Designing a minibinder against ZapB

The chemical problem here is covering a helical surface where greasy side chains alternate with charged ones, many of them glutamates. A binder has to bury the former without leaving the latter short of water or a partner. The target is the cell division protein ZapB from Bacteroidota, and the binder is an 84-residue minibinder that meets it with two helices.

Target sequence: MSLYTLQDKLGLLTKAYKELKGREAALQKKVAALETRVLDLEQNMQELEEALLVKQMSQSEDQSALKQYIDAVIEEIELTIKKL

Starting binder: SPRIRAMKIRIVRALIKWAKRNIKIVQANIKKIKAALKKMKATGAPQKKIAKAEQDIKDFEGKLQKLQDLVVELEQILADLLNS

This is the structural model for those sequences.
Amino acid sequence: MSLYTLQDKLGLLTKAYKELKGREAALQKKVAALETRVLDLEQNMQELEEALLVKQMSQSEDQSALKQYIDAVIEEIELTIKKL
Amino acid sequence: SPRIRAMKIRIVRALIKWAKRNIKIVQANIKKIKAALKKMKATGAPQKKIAKAEQDIKDFEGKLQKLQDLVVELEQILADLLNS
């Protein structure tokens, strides 16, 4: 194997290594974003349910609080589907 | 990436559970309003109250349909993720 051939192979290996490291970094960033979205979704679900409970405890026979809550649930689900 | 797919599956399963829980809440509320409406008609309640109860039933039936459609969509997304 000539020195010229070895230098070419080392160059190709270096390029492949850099491409692999780039893909790893991109995947790690994507995973971190998805973990954040899971936590945000869980927090939003809890906040909506707590807000409905507070309104029901402080409100009378009016159906408006439940209508608003269900509309917010639908919107949150629709937005989360779009962000998948 | 298997890790990204697993996280999307986790999100979709959480949305299905949440949507189904809210379907039960809406169904129970429709049943409650229908029972109240039956009593209103039997006891001669003011027409304004009867009309409001009828409108509330229609509003919640529309929201129920939307939630049910979302569950169907989410279950399809889940099936696609599991088969990918």

All structures and binding effects here are computed, with nothing measured. Substitutions are always in the binder, and each mutant is compared with the parent, meaning the best design so far.

The first mutant combines R3L and R10P. Binder R3 touches target V31 and forms a salt bridge with E35, while R10 touches target V38 and pairs with E42. The predicted hold on the target is neither firmer nor looser, so the parent stays. L3 keeps V31 and P10 has no steady contact, suggesting that these salt bridges add little in this pose.

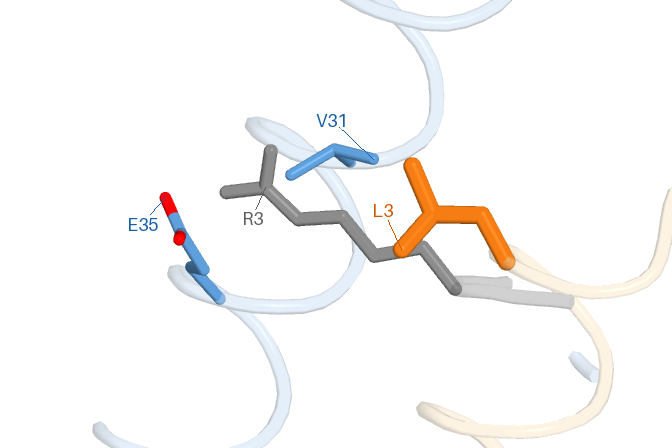
R3L beside target V31 and E35, with the old side chain gray, the new one orange and target residues blue. These views use one predicted model apiece and draw its polar contacts as dashes; the discussion ignores those that don't recur across predictions.

Next come M7S, A14V and D59S. M7 lies against target L34 and E35, A14 grazes target M45, and D59 pairs with target K67. Predicted binding stays level, and none is kept. V14 now rests on M45, but S7 gives up E35 and S59 loses the salt bridge, so gains and losses may cancel.

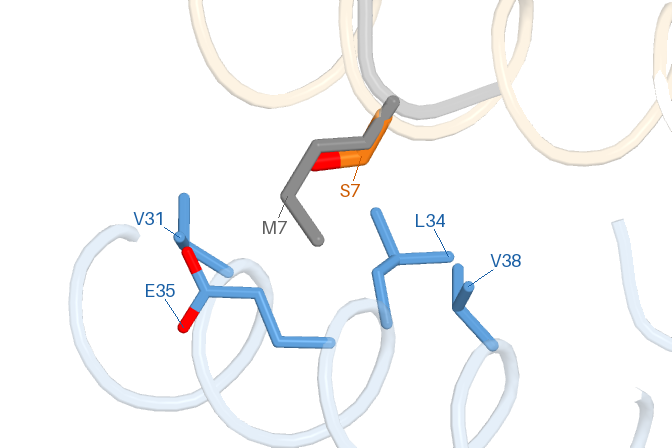
M7S with target V31, L34, E35 and V38.

E73Q changes a second-helix residue that only brushes target I81. Next to the parent, this mutant is expected to bind equally well, and it is set aside. Q73 is just as peripheral, so the charge probably matters little.

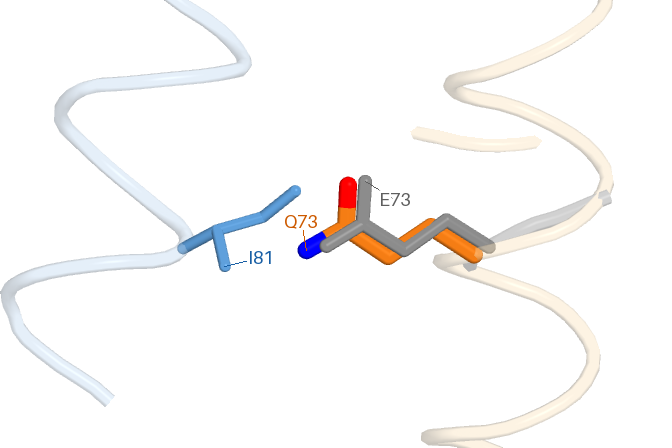
E73Q with target I81.

A19R comes with F60H. A19 is in faint contact with target I77, and F60 sits on target Q63, L66 and K67. Computed binding is far worse than the parent's. No reliable pose emerges, so there are no new contacts to read. Crowding a charge into alanine's space or making position 60 more polar could each be responsible.

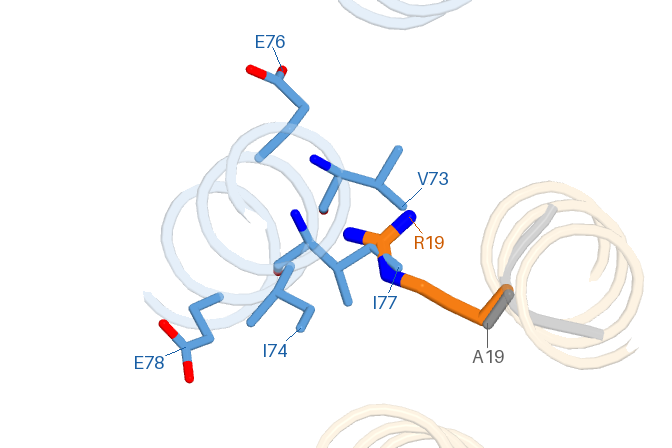
A19R laid onto the parent's pose, with target V73, I74, E76, I77 and E78.

M7R and V26W replace the methionine against target L34 and E35 and a valine touching target I70. The pair favors binding in the model and becomes the parent. The pose shifts: W26 spreads over target L53, M57, L66 and I70, R7 rests on E35, and binder R10 now pairs with E35. A large ring covering a hydrophobic patch is a plausible explanation, though neither substitution is tested alone.

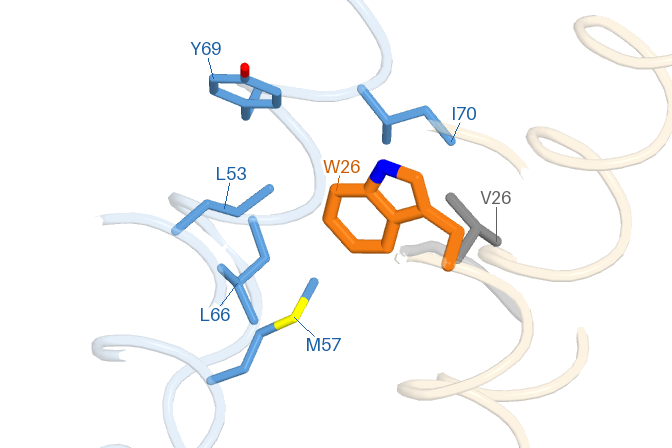
V26W with target L53, M57, L66, Y69 and I70, the old binder laid onto the new pose.

W18R replaces a tryptophan that touches target Q46, V73, E76 and I77 and hydrogen-bonds to E50. The modelled hold is firmer, and R18 is carried forward. It keeps Q46 and V73 and forms a salt bridge with E76. Arginine probably suits this mixed surface because its stem can pack while its tip meets the acid.

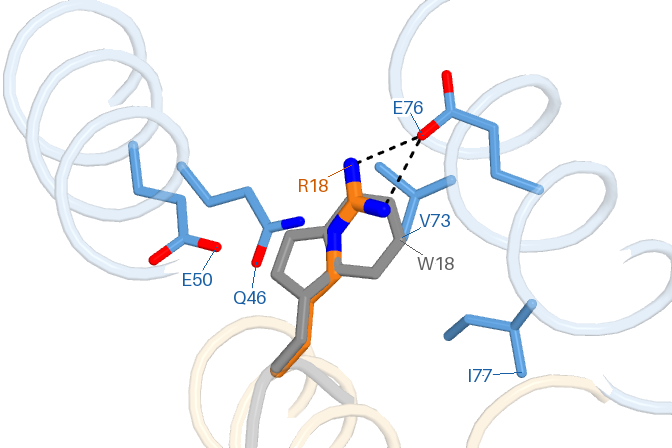
W18R with target Q46, E50, V73, E76 and I77.

R7N removes an arginine that now forms a salt bridge with target E35. Predicted binding holds level, and the parent stands. N7 still touches E35, and the bridge seems dispensable, perhaps because binder R10 also serves that glutamate.

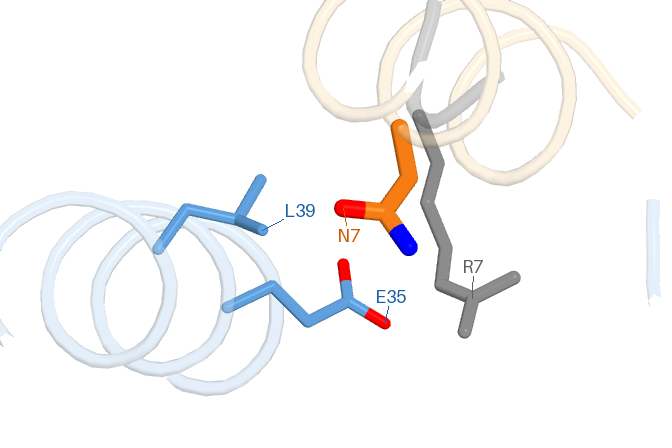
R7N with target E35 and L39.

R18V, R21G and D56G arrive together. R18 pairs with target E76, R21 with target E47 and E50, and D56 with target K67. This mutant is predicted to bind far worse than the parent. The pose moves, V18 and G56 hardly reach the target, and G21 has no steady contact. Lost charge pairing and helix-loosening glycines are both likely costs, but the blame cannot be divided.

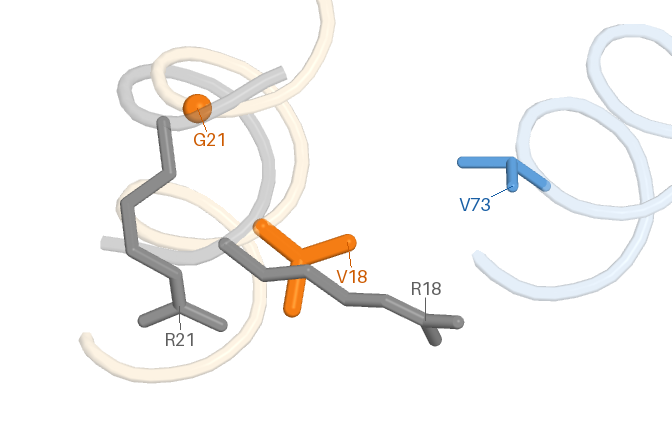
R21G and R18V with target V73, the old binder laid onto the new pose.

R18K and F60T alter the arginine on target Q46, V73 and E76 and the ring on target Q63, L66 and K67. Computed binding is worse than the parent's, so both are dropped. K18 reproduces arginine's contacts, whereas T60 only skims K67. That points toward the missing ring without proving it.

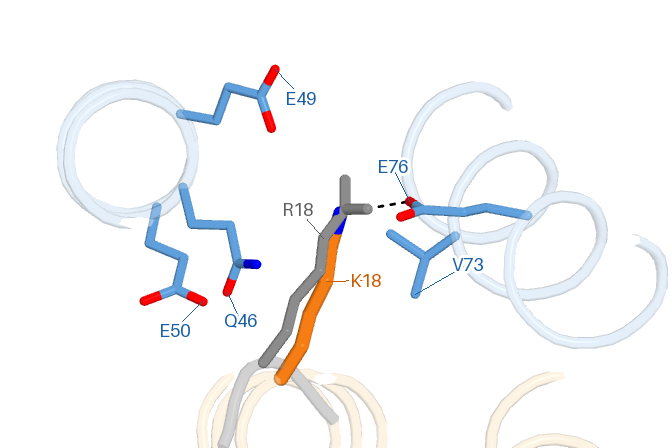
R18K with target Q46, E49, E50, V73 and E76.

L67V shortens a leucine that only grazes target I74 and I77. Applied to the parent, it strongly disfavors predicted binding. V67 does pack against I74, so its own contacts don't explain the result. Distant contacts disappear, including binder R3 with target E35, and I suspect leucine helps keep the binder's helices properly arranged.

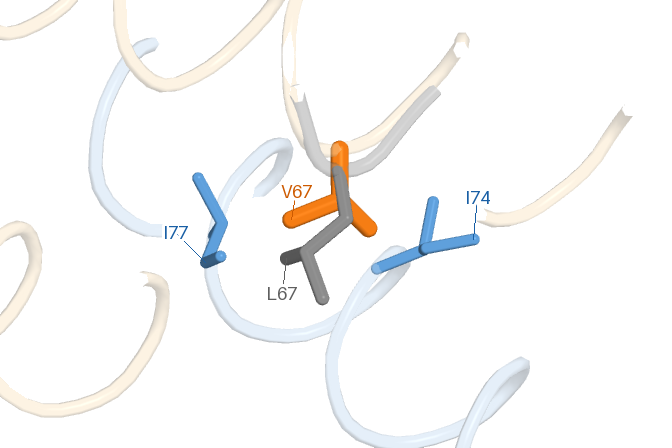
L67V with target I74 and I77.

L70I changes a leucine resting on target I74, I77 and E78. The modelled hold is neither firmer nor looser, and leucine stays. The isoleucine retains only E78, while binder R18 picks up target I77, which may compensate.

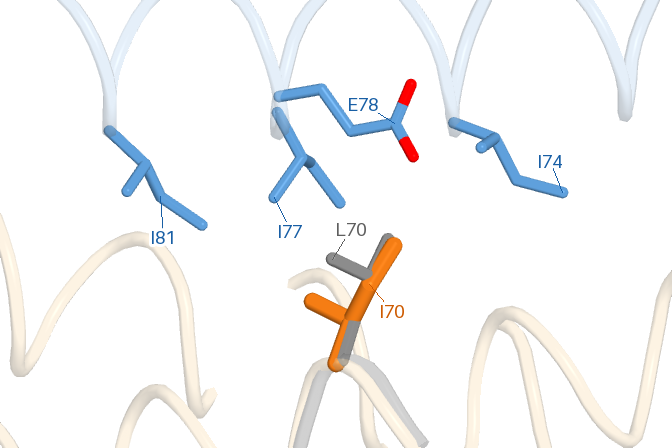
L70I with target I74, I77, E78 and I81.

R3M, N29Y and A79K come as a set. R3 pairs with target E35, N29 touches target M57, and A79 has no steady partner. Predicted binding rises, making this the new parent. Y29 covers target M57 and L66 and hydrogen-bonds to Q63, M3 lies on target Q28 and V31, and K79 stays out of contact. Tyrosine plausibly extends the packing around binder W26, though the credit belongs to the set.

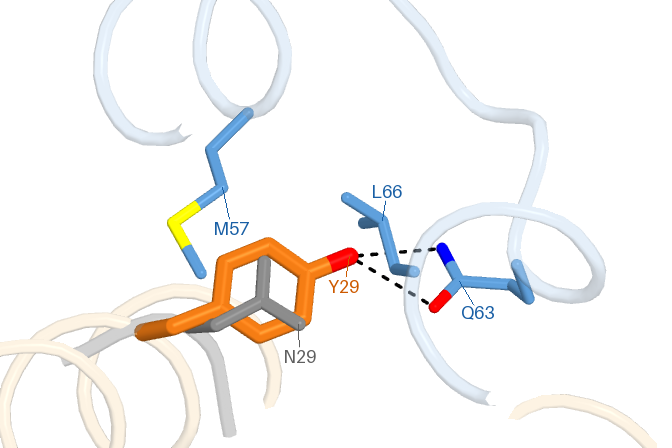
N29Y with target M57, Q63 and L66.

R7K and L67W change the arginine paired with target E35 and the leucine now seated on target I70 and I74. The mutant is expected to bind worse than the parent and is discarded. K7 keeps the salt bridge. W67 also reaches target V73 and I77, but binder L70 loses target I74, so the added bulk may disturb its neighbors.

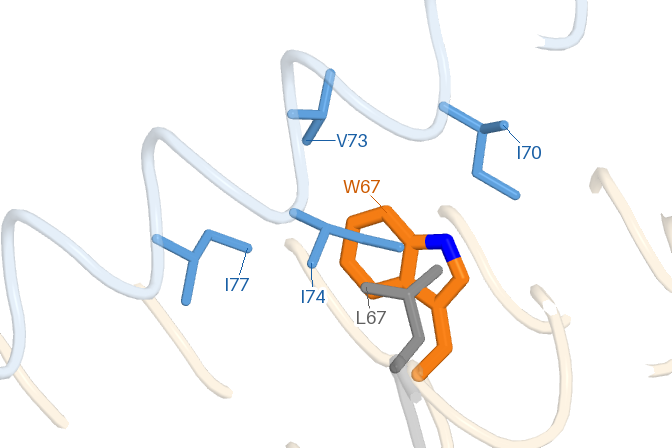
L67W with target I70, V73, I74 and I77.

R10H is combined with L67G. R10 touches target A32 and pairs with E35, and L67 sits on target I70 and I74. Computed binding falls far below the parent's. H10 moves to target L39 without a salt bridge, and G67 scarcely meets I74. Given the valine result, losing leucine could be enough, though histidine may contribute.

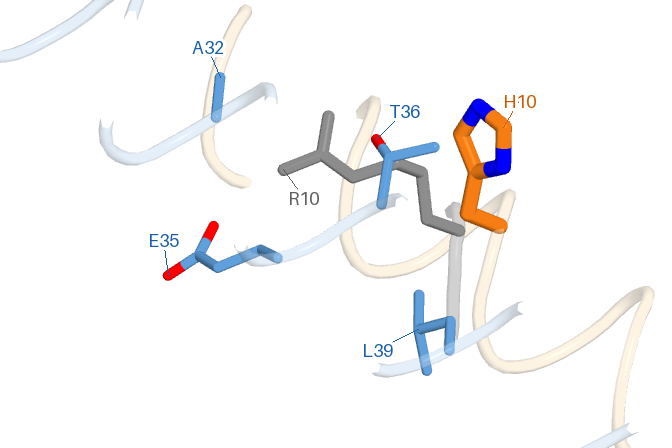
R10H with target A32, E35, T36 and L39.

D56Q and L74W replace the aspartate on target Q63 and K67 and the leucine on target I81. Together they disfavor binding in the model and are not kept. Q56 trades the K67 salt bridge for a hydrogen bond. W74 adds target I77, while binder L70 loses target I74 and I77. Weaker charge pairing or crowding could account for it.

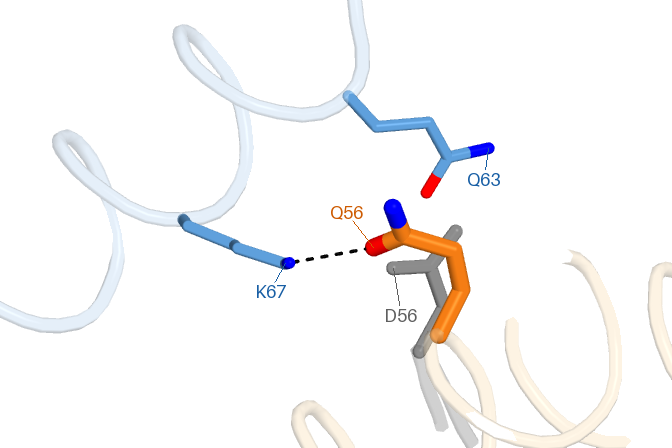
D56Q with target Q63 and K67.

R18W, K52Q and F60Y come together. R18 touches target Q46 and pairs with E76, K52 brushes target Q63, and F60 lies on target L66 and K67. The predicted hold is no firmer or looser, leaving the parent in place. W18 regains its earlier contacts, Q52 has no steady partner, and Y60 keeps its packing and hydrogen-bonds to Q63. Since arginine beat tryptophan in isolation, the other substitutions may be offsetting a loss.

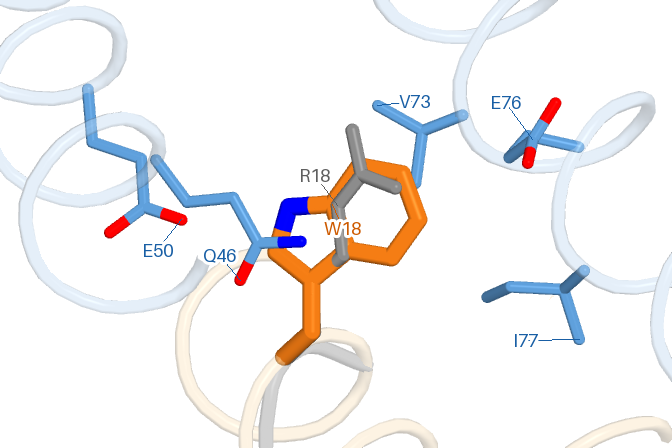
R18W with target Q46, E50, V73, E76 and I77.

The best design overall carries R3M, M7R, W18R, V26W, N29Y and A79K. It is predicted to bind far better than the starting binder, with a confidently modelled interface.

Final binder: SPMIRARKIRIVRALIKRAKRNIKIWQAYIKKIKAALKKMKATGAPQKKIAKAEQDIKDFEGKLQKLQDLVVELEQILKDLLNS

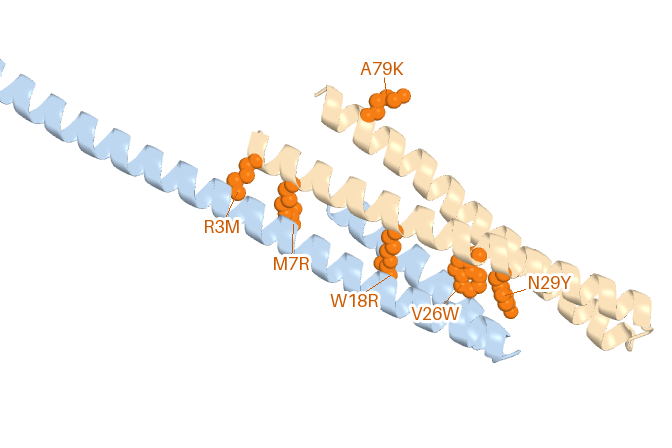
The final complex, with the target pale blue, the binder pale orange and side chains that differ from the start as orange spheres.

So what does this target want? The predictions favor large aromatics at binder positions 26 and 29, covering the target patch of L53, M57, L66 and I70, with phenylalanine or perhaps tyrosine at 60. These preferences all come from combined substitutions. They also favor complementary charges: binder R18 for target E76, which has support in isolation, and probably R21 for target E47 and E50 and D56 for target K67.

Along the target's hydrophobic stripe from I70 to I81, the predictions favor medium aliphatic side chains at binder positions 67, 70 and 74, above all leucine at 67. Binder positions 7 and 73 look forgiving. Avoid glycine in the contacting helices, a small or imidazole side chain at 60, and resizing 67. Be wary of extra bulk at 19 or 74 too, since covering more of the target does not reliably improve predicted binding.